The nanobody covered a surface of the bacterial copper resistance protein CopC made up of a strand near the N-terminus of the chain, a loop carrying a methionine, an aspartate and an arginine in a row, and neighbouring loops with acidic and basic patches. All structures and binding effects described here were predicted by computation, and none was measured in a laboratory.

Target sequence: MNTSNLLLKICSVTLLSGLLSIGNVSATDKPAIQFAPGKTSATVTGEIMGMDRDIYPIVAKAGQTMRVVAKNRYKLVLFHIQLPGAEGKYLPKAGEEDDANAWEGKLPVDGKYLIIVGAMRGKDSKYSLQVDIK

Starting nanobody: EVQLVESGGGLVQPGGSLTLSCAASGFAYSTQDLAWYRQAPGKKRELVAGIGFLGRLSYMDSVKGRFTISRDNAKNSVYLQMNSLRAEDTAVYYCAASVVTGGRFIKYWGQGTLVTVSS

Here is the predicted structure of the unmutated complex.
């Protein structure tokens, strides 16, 4: 139930993202990261093409500790973590200049955080992203 | 609403140079990522060069040192200077702009401009 159900949901949404291109515009969304019942961890997989970004919403509460780890064979995949409701504002050490591929810290506010995944040098990069909240 | 119009493609001899231009309109911000992609016949579209958030530059390995991407915010334009052109640079070149806004990643494409490198 836990891991297999989560993976099936993620795979289904990923397959639909390519159908959203209309003319000279394309957009991709990722489903919000949700934990299986009784779990505090989830892993998703993806591939960054060029300068694209994958955006994973996650709802969390102030005072929780979140850990985020991105793994890629060549260590080219990085992320930023945007604060709820605050475009351009990021968690300390998880901003655009920090080049984070691992992060852990206490969350300052309730809300929907965005984990924004990209790749260095615009290289196509497969990755896994593990998120834990405790 | 957002439109990207490429120009500057054409036929050029090996070793020659071209400058591609992309006129952008309809953007609310000057902080969008800007890039040039190319697609050769039978090949996947690939990133050639990009200007990311905070002005970070990306180049594919085969063009590094030969191609230069730049932007001019006053003219709302992005450029690709292509020097030392080779036959394998023959492709349709596409201007692209992308933003992260409202929790979404959105990419806009131009129509493409053909570059042919042939003797």
């Amino acid at each position: 139930m836990n891991t297999s159900n989560l993976l099936l949901k993620i795979c289904s949404v990923t397959l639909l993202s390519g159908l959203l291109s209309i003319g000279n515009v394309s957009a991709t969304d990722k489903p919000a990261i949700q934990f299986a019942p009784g779990k505090t961890s989830a892993t998703v997989t993806g591939e960054i093409m060029g300068m694209d970004r994958d955006i994973y919403p996650i709802v969390a509460k102030a005072g929780q500790t979140m850990r985020v780890v991105a793994k890629n064979r060549y260590k080219l995949v990085l992320f930023h973590i945007q604060l709820p409701g605050a475009e351009g504002k990021y968690l300390p050490k998880a901003g655009e200049e920090d080049d984070a591929n691992a992060w852990e810290g206490k969350l300052p506010v309730d809300g929907k955080y965005l984990i924004i995944v990209g790749a260095m040098r615009g290289k196509d990069s497969k990755y896994s992203l593990q998120v834990d909240i405790k | 609403e957002v439109q990207l119009v490429e120009s500057g493609g054409g036929l050029v001899q090996p070793g020659g140079s071209l400058t591609l231009s992309c006129a952008a309109s309809g953007f609310a911000y000057s902080t969008q990522d800007l890039a040039w992609y190319r697609q050769a016949p039978g090949k996947k579209r690939e990133l050639v060069a990009g200007i990311g958030f905070l002005g970070r530059l990306s180049y594919m390995d085969s063009v590094k040192g030969r191609f230069t991407i730049s932007r001019d915010n006053a003219k709302n334009s992005v450029y690709l200077q292509m020097n030392s052109l080779r036959a394998e640079d023959t492709a349709v070149y596409y201007c692209a702009a992308s933003v992260v806004t409202g929790g979404r990643f959105i990419k806009y494409w131009g129509q493409g401009t053909l570059v042919t490198v042939s003797s």

In the starting model, CDR3 and the framework residue after it ran alongside target residues Asn24 to Thr28, joined to them by backbone hydrogen bonds. CDR1 met target Met51 and Arg53, while CDR2 faced target Glu96, Glu97 and Asp99. Residues are numbered sequentially along each chain, without an antibody numbering scheme. Each variant was built from and compared with the reference, meaning the best design up to that point.

G52Y, in CDR2, appeared to improve predicted binding to the target. Binder Gly52 had only grazed target Met51. The tyrosine packed against that methionine and hydrogen bonded to the backbone of target Ala119 and Gly122, and binder Ser58 gained a hydrogen bond to the backbone of target Arg121. The ring probably filled unused space while carrying its hydroxyl to a second loop. This variant became the reference.

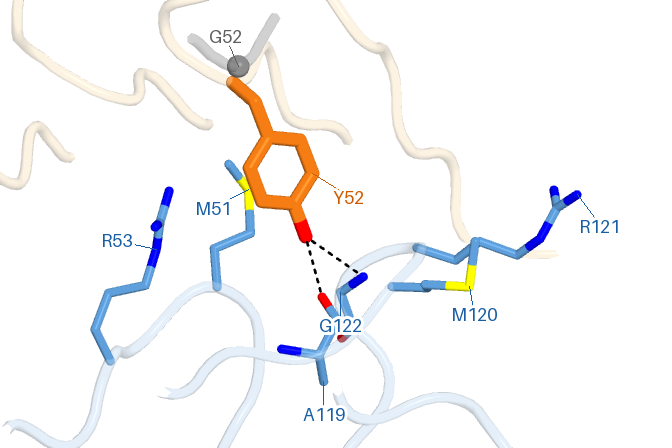
G52Y beside target Met51, Ala119, Arg121 and Gly122, with the old side chain in gray, the new one in orange and target residues in blue. In every panel, a dashed line is a polar contact in that particular model; the text goes by what most predictions agree on, which may be fewer bonds.

The prediction for D33L with L34Y, both in CDR1, amounted to a large setback. Binder Asp33 had rested against target Met51 and formed a salt bridge with target Arg53, whereas binder Leu34 had hardly reached the methionine. The variant could not be placed reliably on the target. Leucine cannot replace the charge pairing, and tyrosine may have been too bulky at its position, but the two effects were not separated.

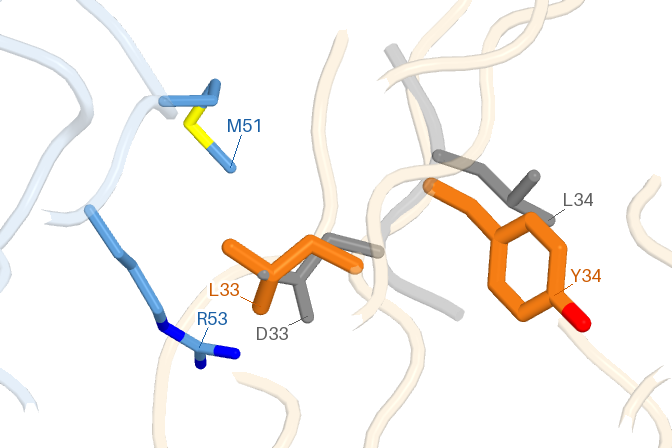
D33L and L34Y with target Met51 and Arg53.

Given K107D in CDR3, the binder was expected to bind the target far worse. Binder Lys107 had paired its backbone with target Ser26 and its positive charge with target Asp52. No dependable binding arrangement emerged with aspartate, plausibly because an attraction had become a repulsion right beside the paired strands.

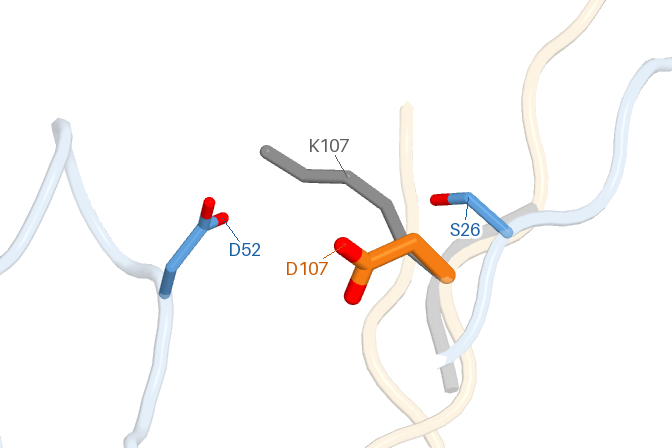
K107D, laid onto the pose of the earlier design, with target Ser26 and Asp52.

The modelled interaction of the variant with L54K and I106Y kept roughly the strength of the reference. In CDR2, Leu54 had lain against target Glu96 and Glu97, and lysine exchanged that packing for a salt bridge to Glu96. In CDR3, Ile106 had skimmed target Val25 to Ala27, and tyrosine settled against Ala27. The new contacts brought no clear net gain, and neither change was kept.

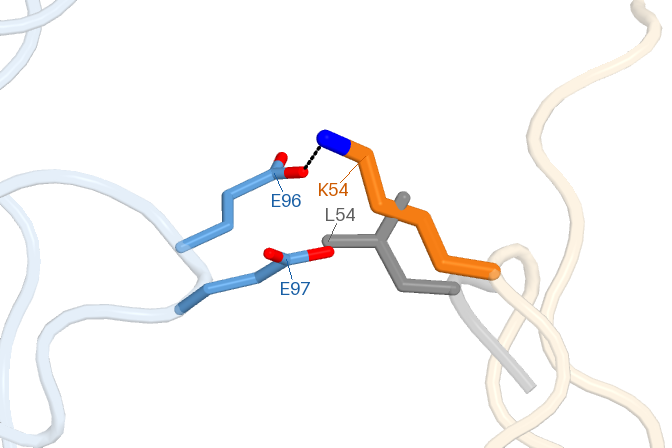
L54K with target Glu96 and Glu97.

Predicted affinity for the F105L variant went down sharply. Phe105 in CDR3 had made a backbone hydrogen bond with target Thr28 while packing against target Asp52 and Arg53, linking the strand and the central loop. With leucine, the binder's position became uncertain. Hydrophobic character alone was apparently insufficient, and the reach and flat face of the ring probably mattered.

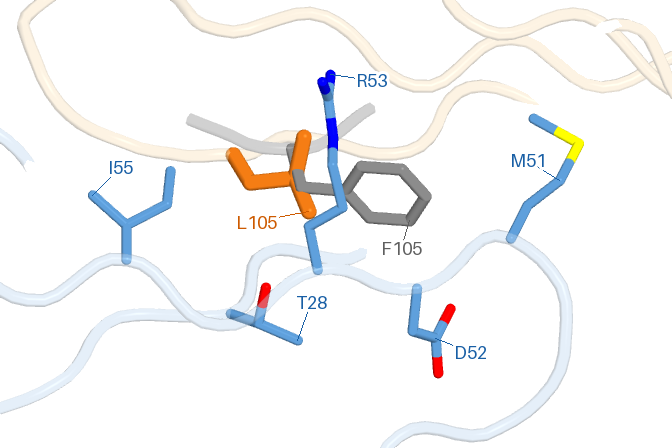
F105L with target Thr28, Asp52, Arg53 and Ile55.

I106Y with Y108L, both in CDR3, appeared to impair predicted binding severely. Binder Tyr108 had packed against target Val25, next to the light contacts of binder Ile106, and the variant gave no trustworthy model of the complex. Because I106Y had been tolerated alongside L54K, loss of the ring at position 108 was the likelier cause, although Y108L was never tried alone.

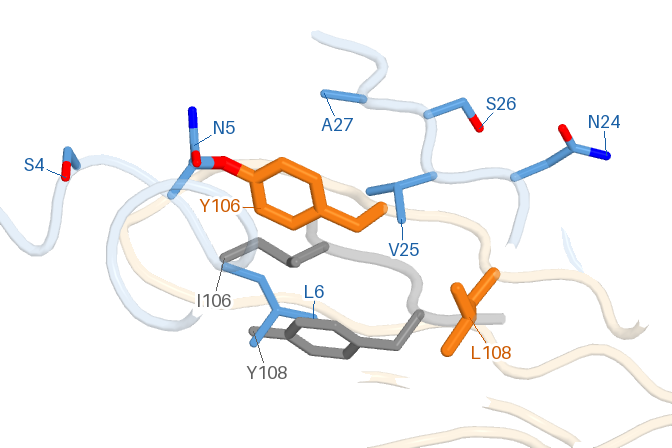
I106Y and Y108L with target Asn24, Val25, Ser26 and Ala27.

For G50N in CDR2, the computed result was a major setback. Binder Gly50 had sat at the edge of contact with target Met51, and the asparagine variant had no well-defined placement. A side chain here may have crowded the space that the methionine occupied among binder Asp33, Leu47 and Tyr52.

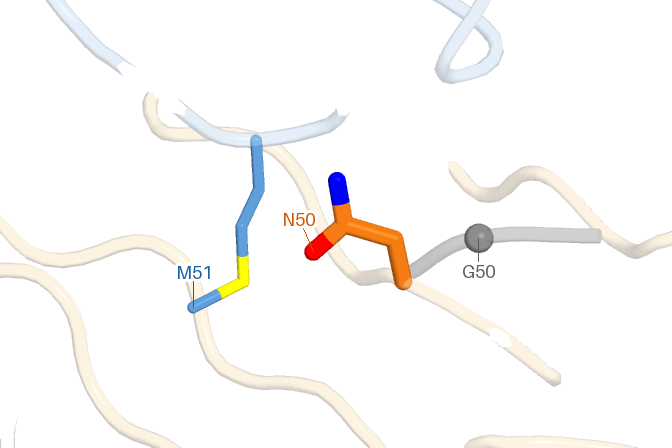
G50N with target Met51.

With G102K in CDR3, the binder was predicted to bind the target worse. Both glycine and lysine made a hydrogen bond from their backbone to target Glu87, so the contacts did not explain the loss. The lysine formed no salt bridge despite the nearby acid, and the loop may have preferred the backbone freedom of glycine.

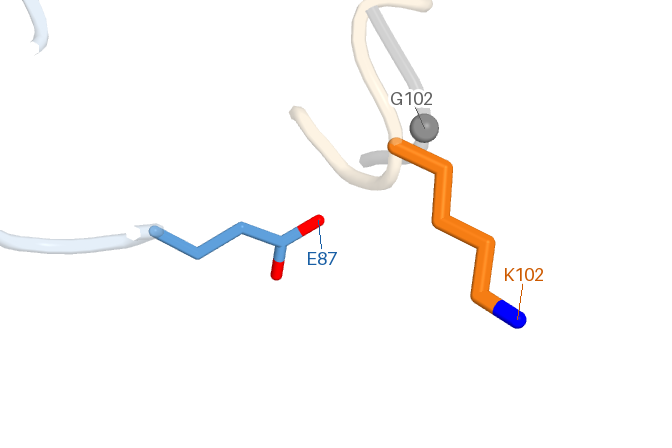
G102K with target Glu87.

The variant carrying Y52R and S58G in CDR2 held about the same computed interaction strength as the reference. Binder Arg52 still packed against target Met51 and hydrogen bonded to its backbone, in place of the tyrosine's bonds to target Ala119 and Gly122. It also lay against target Arg53, bringing like charges together. Binder Gly58 gave up the serine's hydrogen bond and most of its contact with target Arg121, and binder Asp33 no longer packed against the methionine. Gains and losses may have cancelled, and the reference stood.

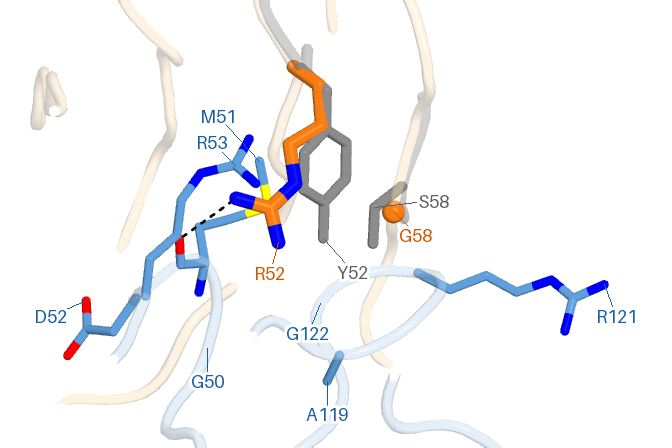
Y52R and S58G with target Met51, Arg53, Ala119, Arg121 and Gly122.

Predicted affinity fell steeply for the G50Y variant. Where binder Gly50 had just brushed target Met51, tyrosine left the complex without a reliable geometry. A modest polar residue and a large aromatic one had now fared similarly, which suggested a lack of room at this position.

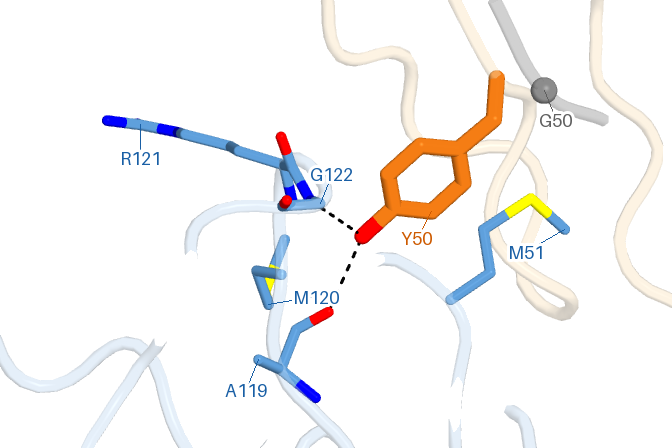
G50Y with target Met51 and the loop region from Ala119 to Gly122.

G102N with I106S, both in CDR3, appeared to weaken modelled binding greatly. Binder Asn102 retained the backbone hydrogen bond to target Glu87. Binder Ser106 stayed in faint contact with target Ser26 and Ala27 but no longer reached Val25. These small differences did not account for so large a loss. Removing the glycine and removing a hydrophobic, strand-favoring isoleucine could each have contributed.

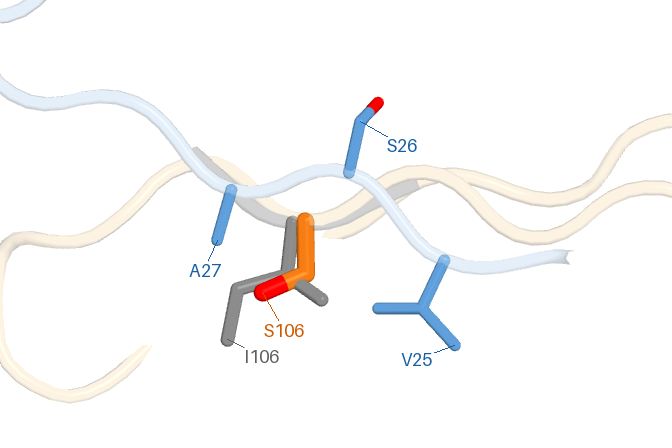
I106S with target Val25, Ser26 and Ala27.

In summary, R104K with F105A in CDR3 was a large predicted setback. Binder Arg104 had formed a salt bridge with target Asp29, and binder Phe105 had covered target Asp52 and Arg53. The variant's placement was too uncertain to assign new contacts. Lysine preserves the charge whereas alanine removes the ring, so the result fitted that of F105L, though a cost from R104K could not be excluded.

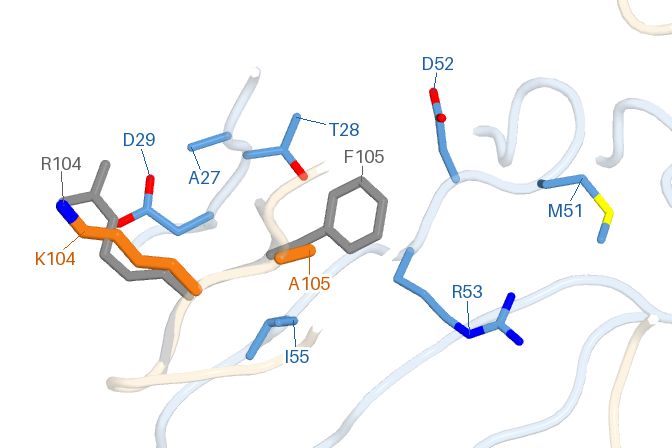
R104K and F105A with target Thr28, Asp29, Asp52 and Arg53.

Once given S98V, near the start of CDR3, the binder was expected to bind much more weakly. Binder Ser98 had made no consistent contact with the target, and the valine variant yielded no convincing complex, so contacts offered no explanation. A branched side chain might have disturbed the shape of the loop from its base.

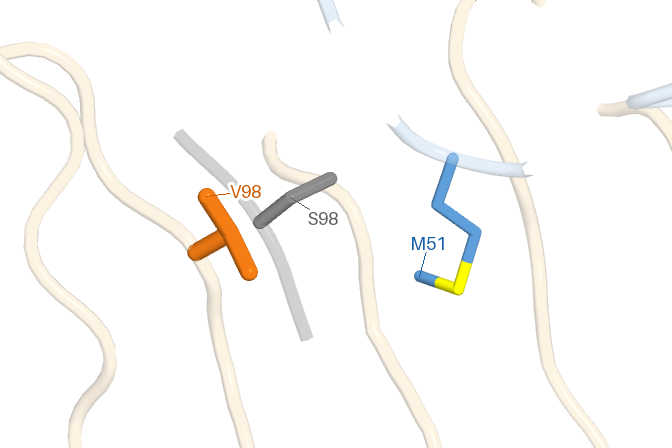
S98V with target Met51.

The modelled interaction of the variant with F53K and T101K gained strength over the reference. In CDR2, Phe53 had leaned on target Glu96, and lysine turned that contact into a salt bridge. In CDR3, Thr101 had hydrogen bonded to target Glu87, which the new lysine scarcely touched. Positive charge probably suited this acidic side of the target, but neither change was tested alone. Both joined G52Y in the new reference.

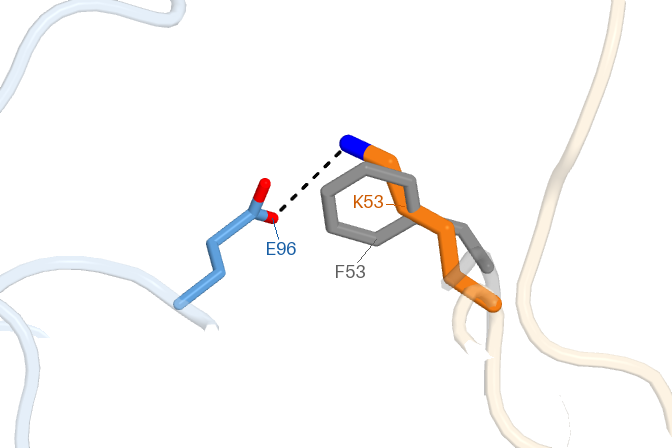
F53K with target Glu96.

Predicted affinity for the I106L variant stayed about the same. Leucine at this CDR3 position packed against target Ala27, where isoleucine had made only glancing contact along the strand. As in the variant pairing I106Y with L54K, closer contact with that alanine brought no evident benefit, and binder Ile106 was retained.

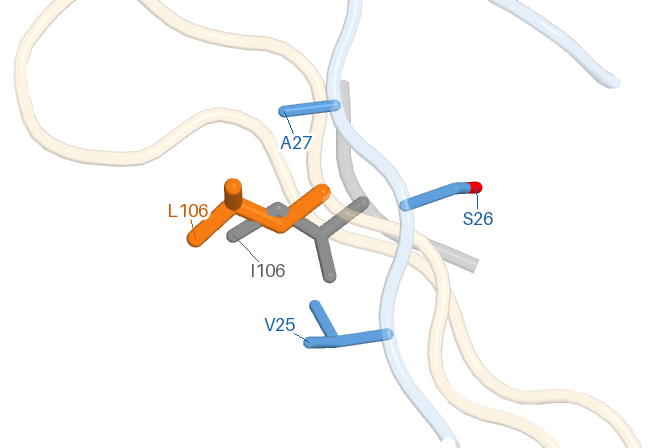
I106L with target Val25, Ser26 and Ala27.

Q32Y with S58A appeared to improve computed binding. Neither glutamine nor tyrosine at position 32 in CDR1 made a lasting target contact. In CDR2, Ala58 remained against target Arg121 but lost the serine's hydrogen bond to its backbone. The contacts did not explain the gain, though they suggested that this bond was dispensable. Both changes were carried into the reference.

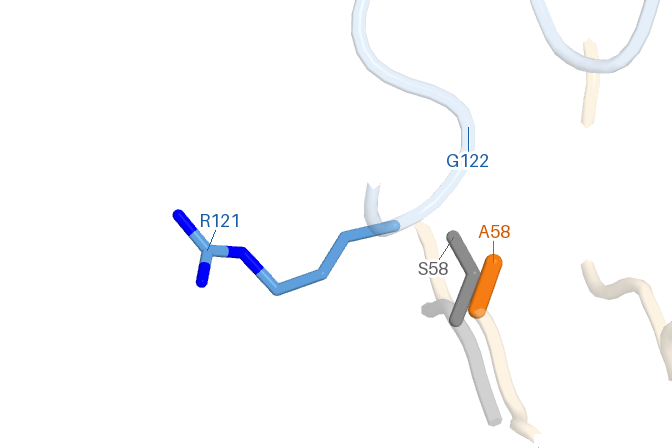
S58A with target Arg121 and Gly122.

The predicted outcome for G102K with K107N, both in CDR3, was a setback. The backbone bonds to target Glu87 and Ser26 survived, but binder Asn107 offered target Asp52 a hydrogen bond in place of a salt bridge. Elsewhere, binder Tyr37 gained a hydrogen bond to the backbone of target Met51, binder Tyr52 packed against target Arg53, and binder Arg104 regained its salt bridge with target Asp29. These additions evidently did not compensate. Since G102K had been unfavorable alone, the share due to K107N remained unclear, and neither was kept.

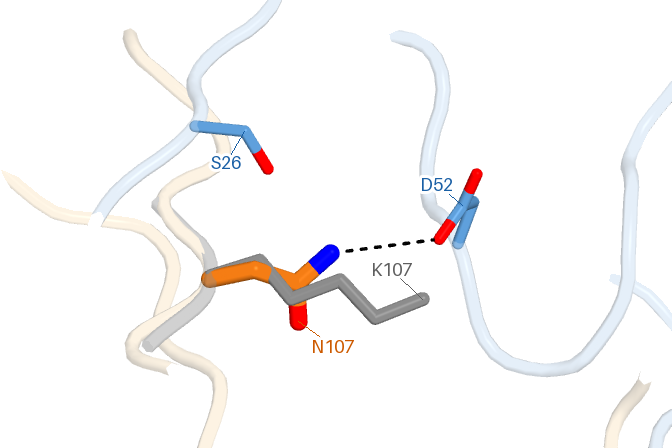
K107N with target Ser26 and Asp52.

The best design overall carried Q32Y, G52Y, F53K, S58A and T101K. It was predicted to bind far better than the starting nanobody, and its interface was modelled with confidence.

Final sequence: EVQLVESGGGLVQPGGSLTLSCAASGFAYSTYDLAWYRQAPGKKRELVAGIYKLGRLAYMDSVKGRFTISRDNAKNSVYLQMNSLRAEDTAVYYCAASVVKGGRFIKYWGQGTLVTVSS

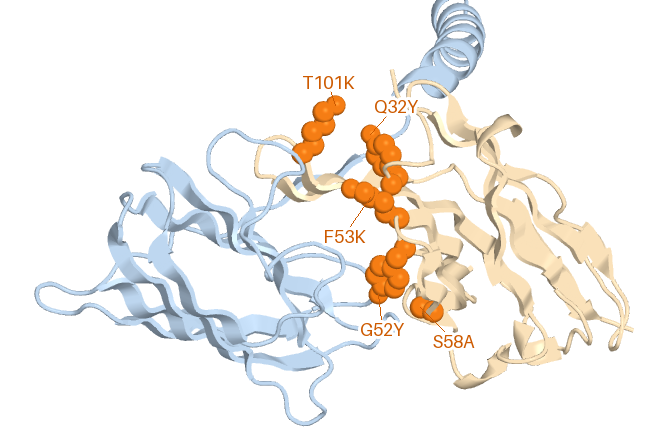
The whole final complex, with the target in pale blue, the binder in pale orange and the side chains that differ from the start as orange spheres.

The predictions favored a binder that paired the backbone of positions 105, 107 and 109 with target Thr28, Ser26 and Asn24. Along that stretch of the binder they favored the phenylalanine ring at 105, a lysine at 107 facing target Asp52 and, less certainly, a tyrosine at 108 over target Val25. Binder position 106 accepted isoleucine or leucine, and tyrosine in one pairing.

Around target Met51, the preferred arrangement was glycine at binder position 50 and a large side chain at 52 able both to pack and to hydrogen bond, with binder Asp33 probably needed opposite target Arg53. The best design also matched charges, setting binder Lys53 and Arg56 against target Glu96 and Asp99, and binder Asp61 against target Lys123, although binder positions 56 and 61 were never varied. A small alanine sufficed at binder position 58.

The predictions argued against adding a side chain at binder position 50, replacing Gly102, shrinking Phe105, putting an acid at 107 or putting valine at 98. Several of these binder positions made little or no side-chain contact with CopC, so sparse contact was a poor guide to which residues could safely be changed.